# Substitutions in a minibinder modelled against BetI

The surface covered by the binder lies near the N terminus of BetI, a bacterial HTH-type transcriptional regulator. It combines the start of the target's first helix, where charged side chains are mixed with alanines, with a nearby short helix carrying threonine, tyrosine and valine. All structures described here were modelled, so every effect on binding is a prediction and none was measured.

Target sequence: MAYVKAAEREEQIVAAAITEFSEKGVPGTTLRAVAGRAGIPLGTLHYVFPSKDQLLRAVIMAVIREISDALRAELEVDKGLEHALRHGVGSFWNKLVTSRVGLQIMQYELMTYSLRSDSDGGLAQLQYERYSALVTEFFERAAQAAGERCAVGFDTLGRIALAQVDGLILQYIAKPDLDRARRDLNHALDMLVLYADPQSVERTKPLNAETA

Starting 72-residue binder: MTKEEFVAKAKELIDSEVGEYDKEAFEEFASDAWPYVEEGMALADGDDEAEEVFNSQIEFTVYFFMRKNGLI

Here is the predicted structure of the unmutated complex.
Amino acid sequence: MAYVKAAEREEQIVAAAITEFSEKGVPGTTLRAVAGRAGIPLGTLHYVFPSKDQLLRAVIMAVIREISDALRAELEVDKGLEHALRHGVGSFWNKLVTSRVGLQIMQYELMTYSLRSDSDGGLAQLQYERYSALVTEFFERAAQAAGERCAVGFDTLGRIALAQVDGLILQYIAKPDLDRARRDLNHALDMLVLYADPQSVERTKPLNAETA
Amino acid sequence: MTKEEFVAKAKELIDSEVGEYDKEAFEEFASDAWPYVEEGMALADGDDEAEEVFNSQIEFTVYFFMRKNGLI
Repeated sequence: MAYVKAAEREEQIVAAAITEFSEKGVPGTTLRAVAGRAGIPLGTLHYVFPSKDQLLRAVIMAVIREISDALRAELEVDKGLEHALRHGVGSFWNKLVTSRVGLQIMQYELMTYSLRSDSDGGLAQLQYERYSALVTEFFERAAQAAGERCAVGFDTLGRIALAQVDGLILQYIAKPDLDRARRDLNHALDMLVLYADPQSVERTKPLNAETA
Repeated sequence: MTKEEFVAKAKELIDSEVGEYDKEAFEEFASDAWPYVEEGMALADGDDEAEEVFNSQIEFTVYFFMRKNGLI
């Protein structure tokens, strides 16, 4: 079917653009270079994405989808909030950070580019809001499924988790040291679990040696 | 390669892809696309590439219309 072929070519264009932006950066990438990598005429690319900004929007949405799918694939909601924090963040780190440094550099470059652009339509804010909503939803679902409550709002937990992970990603990009990054990630996760303080809603305070 | 040929080939393609659609709306959509098809062909390096642009943009025009109108 011809529309399936067109849809597949659109996806190939976006994939080529992700590769070009990851290797050359946003300023170093042209529509002609993307068309060359995608193996299509420039005129066809220009019809699908009339401007670099429109291509950037499609790339941003594709990256958000890829990261969201990776998080969803690893979230186990039946094992509680601490498990969701440790496994969700740990899986993201292993799959999308340490093996995909170019993607992470591109993601931050796209964000700063969008913040400076008068025509970006709030893409940096959209990106942040989509990630924040996703992690908030996952943490809330994990807590609900396990009969737990969080000491802070799930939206606050989500924002703080994102802030710590972004900081660690930037430090890893600046100086790739796998052992240090793993240790620091584990410390950040310990702090996030302590901050969340997940409690069973039917919690019973056990008698201990100090009081007995 | 002309606007009339483009629109005719686009109609032929969408007729083969869907059973029911707004035929008048599609003709207007395809006609409105022609200036962009023309621009893309002008960027082509030779007649073979211009023909590739023409043909692929028939496919994209049908795809965009179908997506916009919930036909896929």

The starting binder met this surface mainly through its third helix. Its first helix reached the target's M1 and A2, and its second lay against the target's Y47. Each variant was made from the best design so far and compared with it. All substitutions were in the binder.

## E59V

E59, on the binder's third helix, formed salt bridges with the target's K5 and R9. Replacing it with valine was predicted to impair binding severely, and the variant could not be placed reliably on the target. Valine offers these basic side chains no polar partner, and its branched shape is poorly suited to a helix. Either may have contributed.

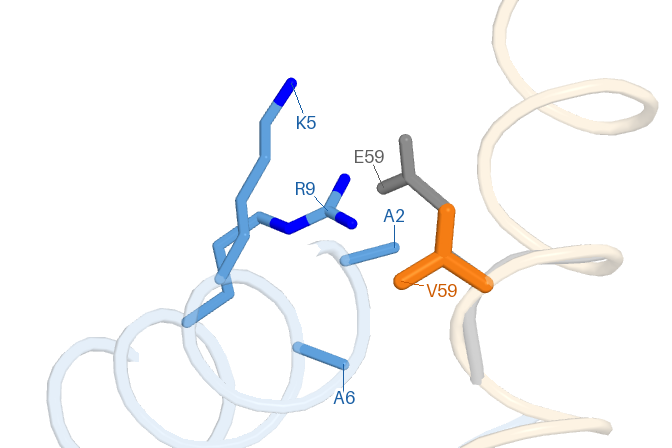
E59V overlaid on the earlier design's pose near target K5 and R9, with the old side chain gray, the new one orange and target residues blue. In every panel, a dashed line is a polar contact in that particular model; only those that persist from model to model count as bonds in the text.

## G40A

G40, on the binder's second helix, only grazed the target's G43. The alanine variant scored far below the starting design and had no dependable bound pose. So faint a contact does not explain the loss, although there may have been no room for even a methyl group.

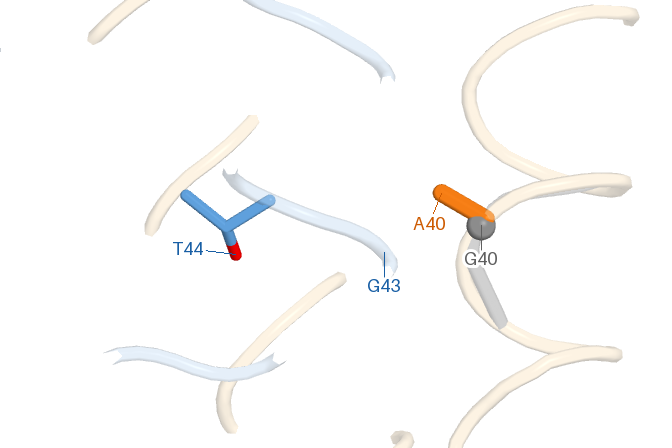
G40A overlaid on the earlier design's pose, with target G43 and T44.

## A33L+E49Y

The binder's A33, on the second helix, rested against target Y47, while E49, on the third, lay against target P41. Together the substitutions gave a large predicted loss, with no convincing placement of the binder. Both added bulk and could have crowded the interface, but their effects could not be separated.

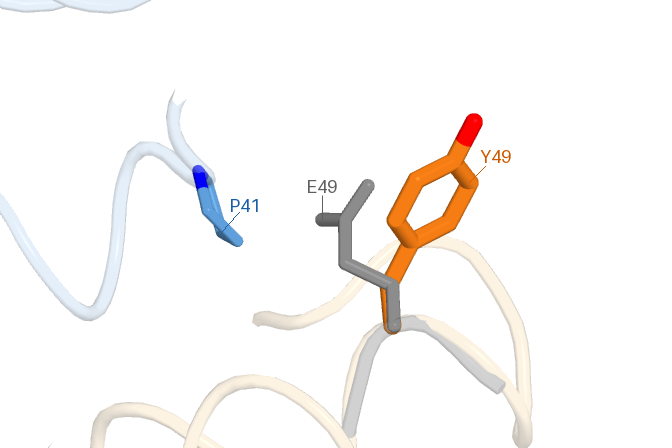
E49Y overlaid on the earlier design's pose, with target P41.

## E59Q

This substitution exchanged the binder glutamate that paired with target K5 and R9 for its neutral amide counterpart. The variant scored below the starting design, though by less than E59V had. Its pose was also uncertain. Glutamine keeps the length and polarity of glutamate, suggesting that the charge helped in this particular design.

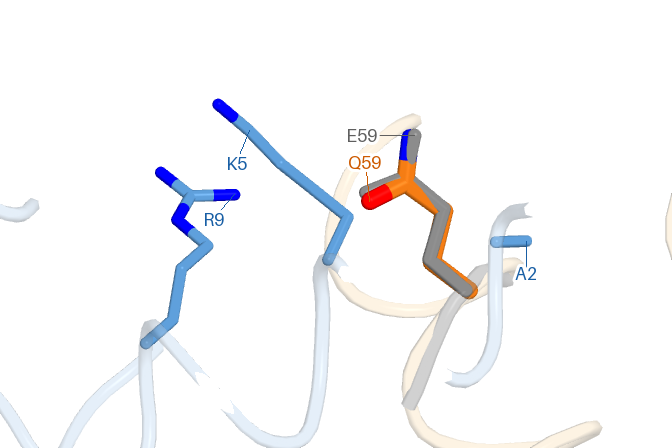
E59Q, shown with target A2, K5 and R9.

## S56Q

S56, on the binder's third helix, made a hydrogen bond to target T44. Glutamine here was predicted to improve binding. Q56 kept a hydrogen bond to T44 and also packed against both T44 and R9. Its longer side chain probably filled space that serine had left open, while still presenting an uncharged polar tip. S56Q was carried forward.

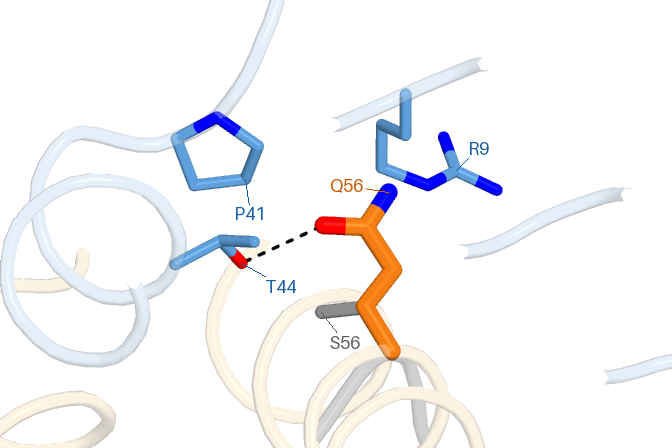
S56Q, shown with target R9, P41 and T44.

## G40A with Q56 present

In the new best design, the binder's G40 still made only marginal contact with target G43. Alanine again brought a large predicted loss and left the binding pose unresolved. The repeat supported a need for glycine, perhaps to allow close approach of the target or tight packing within the binder, but the contacts did not establish the cause.

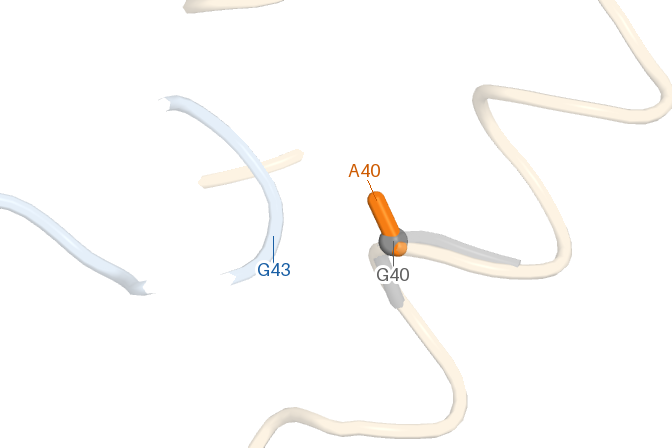
G40A overlaid on the earlier design's pose, with target G43.

## E59V with Q56 present

The binder's E59 now formed a salt bridge with target R9 but no longer with K5. The valine variant scored far below the best design so far, once more without a credible pose. Even with Q56 nearby, a short, branched, nonpolar side chain appeared ill suited to this charged part of the target.

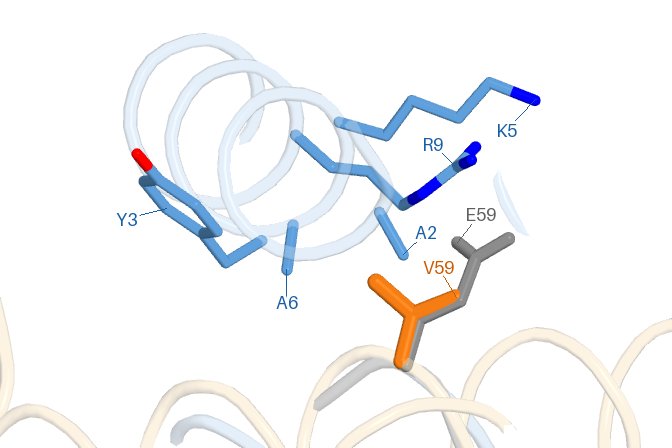
E59V overlaid on the earlier design's pose, with target residues including K5, A6 and R9.

## F60K

F60 sat at the centre of the interface, packing against the target's A6, R9 and E10 on one helix and T44, Y47 and V48 on the other. Lysine was predicted to impair binding greatly, and no reliable complex emerged. A flexible, charged chain probably could not fill the space occupied by the aromatic ring, and would be costly to bury close to R9.

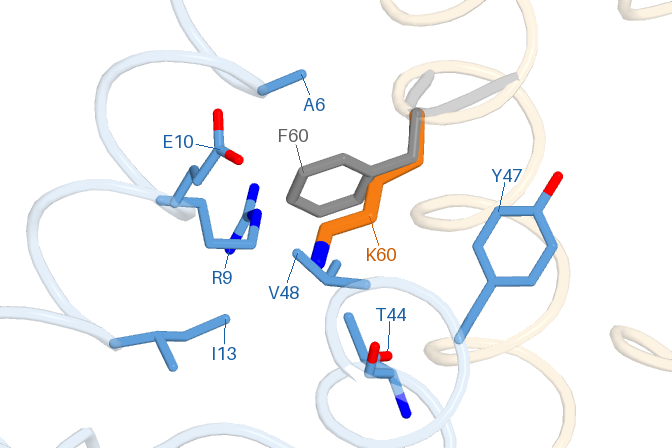
F60K overlaid on the earlier design's pose, with target residues including A6, R9, T44, Y47 and V48.

## Q56K

The binder's Q56 lay against target R9 and T44 and was hydrogen-bonded to the latter. With lysine in its place, the predicted loss was large and the binder had no well-defined position. Lysine has a similar reach, but it cannot accept a hydrogen bond and would bring a positive charge close to R9. Repulsion was therefore a plausible cause.

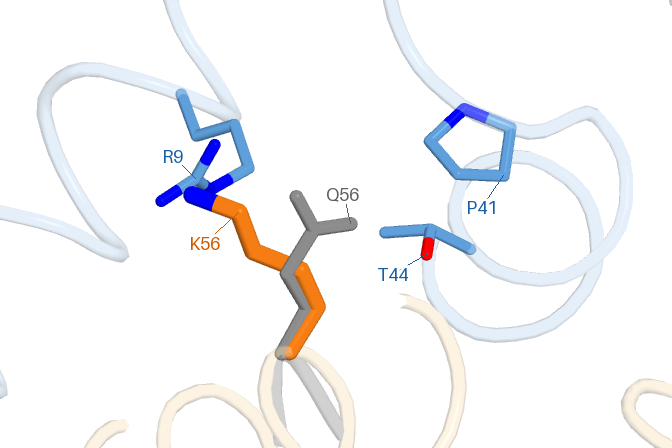
Q56K overlaid on the earlier design's pose, with target R9, P41 and T44.

## V53T

V53, on the binder's third helix, packed against target P41 and G43. The threonine variant scored far below the best design so far and yielded no trustworthy pose. Threonine is close to valine in shape but has a hydroxyl in place of one methyl group. The result suggested that this contact favored a nonpolar surface, since neither proline nor glycine offers a side-chain partner for a hydroxyl.

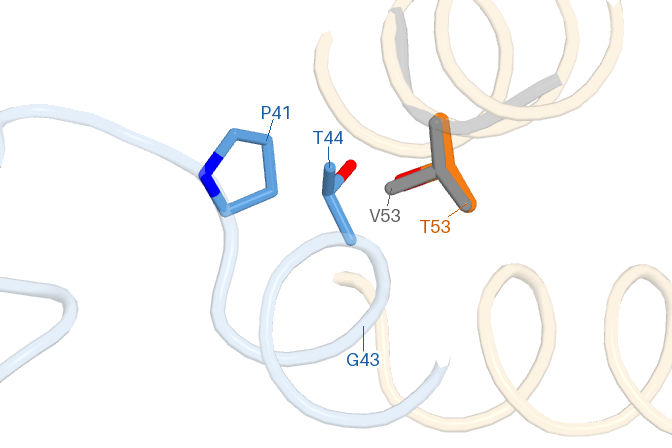
V53T overlaid on the earlier design's pose, with target P41, G43 and T44.

## Y36R

Y36, on the binder's second helix, lay against target Y47. Substituting arginine produced a predicted gain. R36 preserved the packing and added a hydrogen bond to the backbone of Y47. Elsewhere, binder L43 came into contact with target G43 and H46, while binder E17 lost a contact with target Y3.

Arginine can lay its long chain along a ring while donating a hydrogen bond from its tip. This, together with the wider contact made by the second helix, may account for the gain. Y36R was retained alongside S56Q.

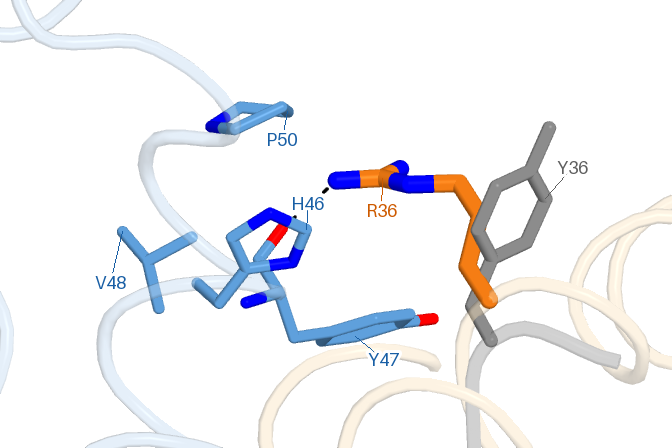
Y36R, shown with target H46, Y47, V48 and P50.

## Q56A+T61W

Both original residues, on the binder's third helix, made hydrogen bonds: Q56 to target T44 and T61 to target Y47. Q56 also packed against R9 and T44. The double substitution was predicted to impair binding heavily, and the variant could not be positioned with any certainty. Alanine would give up the reach and polarity of Q56, while tryptophan would replace a small hydroxyl-bearing residue with a bulky ring beside Y47. The loss could not be assigned to either alone.

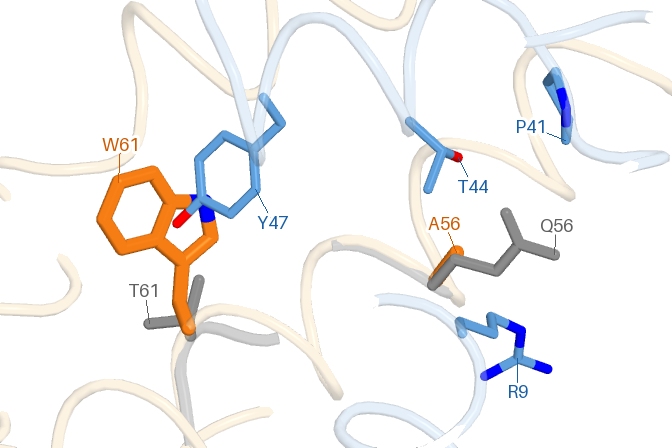
Q56A+T61W overlaid on the earlier design's pose, with target R9, P41, T44 and Y47.

## F64M

The binder's F64, one helical turn beyond F60, covered target Y47 and V48. Methionine scored below the best design so far. M64 still touched the same residues, so the identity of its partners did not explain the difference. A rigid, flat ring may simply have fitted this hydrophobic patch better than a slimmer, flexible chain.

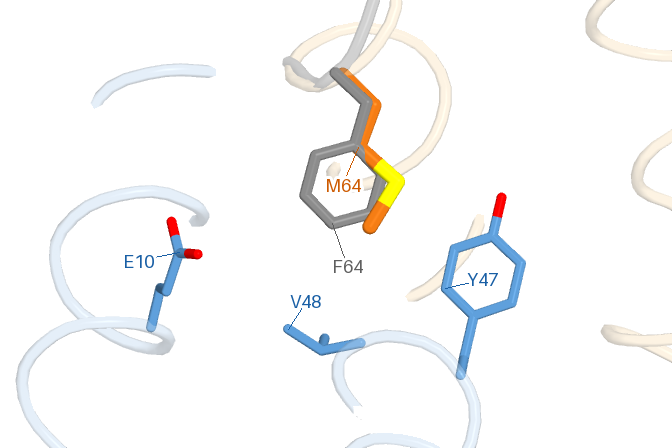
F64M, shown with target E10, Y47 and V48.

## D45E+Q57S

D45, in a binder loop, had no consistent contact with the target. Q57, on the third helix, packed against target Y47 and made a hydrogen bond to the backbone of target G43. The combined variant scored above the best design so far.

E45 only brushed target R32, and S57 kept the Y47 contact without the hydrogen bond. On the binder's second helix, R36 gained packing against target P50 and E39 gained a hydrogen bond to target H46. The smaller serine may have let that helix settle closer, but neither substitution was tested alone. Both were carried forward with Y36R and S56Q.

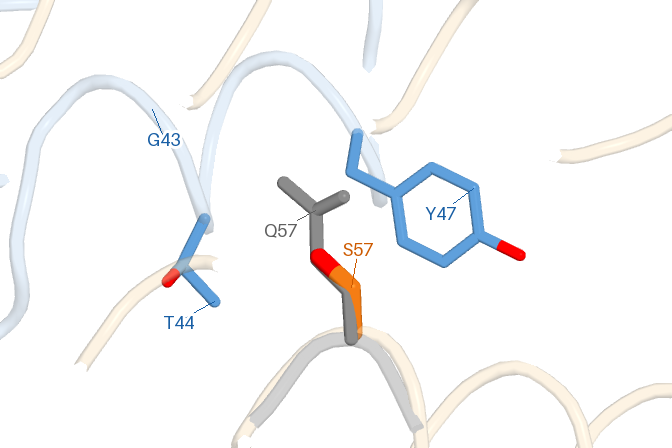
Q57S, shown with target G43, T44 and Y47.

## F60K with R36, E45, Q56 and S57 present

The binder's F60 still bridged the target helices, contacting A6, R9, E10, T44, Y47 and V48. Lysine again caused a large predicted loss. This time the complex could be modelled: K60 touched A6, Y47 and V48 but no longer packed against R9, E10 or T44. Binder L43 also lost its contact with target G43, and binder Y63 lost its hydrogen bond to target E10. These changes suggested that the phenyl ring both filled the central site and steadied the surrounding interface.

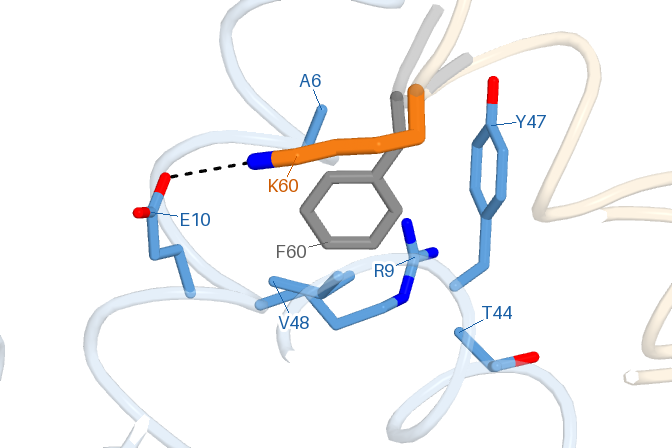
F60K, shown with target A6, R9, E10, T44, Y47 and V48.

## E59Q with R36, E45, Q56 and S57 present

E59 of the binder remained in a salt bridge with target R9. Glutamine left predicted binding essentially unchanged, although Q59 made only glancing contact with target A2, A6 and R9. The same substitution had given a predicted loss in the starting design, so the charge appeared to matter less once other contacts had been added and the K5 pairing had gone. The variant was not adopted, and E59 was kept.

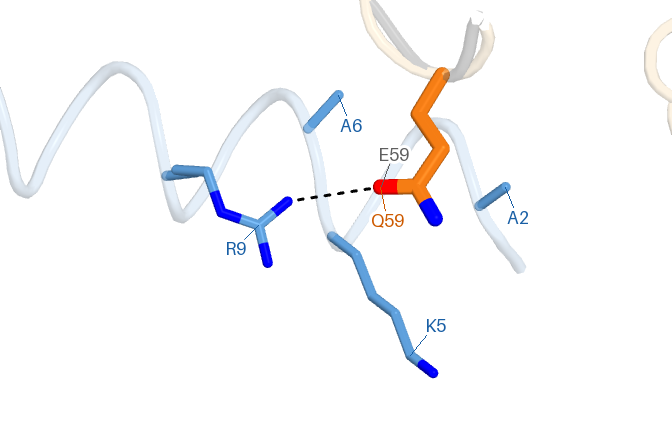
E59Q, shown with target A2, K5, A6 and R9.

## The final design and what this surface favors

The best design overall carried Y36R+D45E+S56Q+Q57S. It scored far above the starting design in predicted binding, and its interface was modelled with confidence.

Final binder sequence: MTKEEFVAKAKELIDSEVGEYDKEAFEEFASDAWPRVEEGMALAEGDDEAEEVFNQSIEFTVYFFMRKNGLI

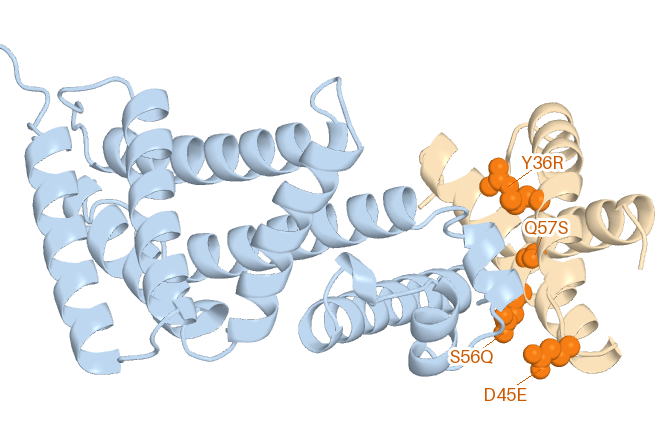
The final complex, with the target pale blue, the binder pale orange and the side chains that differ from the start as orange spheres.

The predictions favored an interface built on the binder's third helix, with phenylalanine at position 60 spanning the target's two helices and another at 64 covering target Y47 and V48. They also favored nonpolar valine at 53 against target P41 and G43, and a long, neutral, polar glutamine at 56 beside target R9 and T44. Glutamate was the safest choice at 59, although glutamine served equally well in the final background.

On the binder's second helix, the predictions favored glycine at 40 and arginine at 36. R36 finished packed against target Y47 and P50, though its backbone hydrogen bond was no longer evident. E45 and S57 were supported only as a pair. The binder's Y63 and R67 engaged target E10, and L13, E17, M66 and I72 covered the target's N terminus, but these positions were never varied.

The predictions argued against lysine at binder positions 56 and 60 near target R9, valine at 59, a hydroxyl at 53, methionine in place of the ring at 64, and even a methyl group at 40. The combinations A33L+E49Y and Q56A+T61W, which brought extra bulk next to target P41 or Y47, were also disfavored.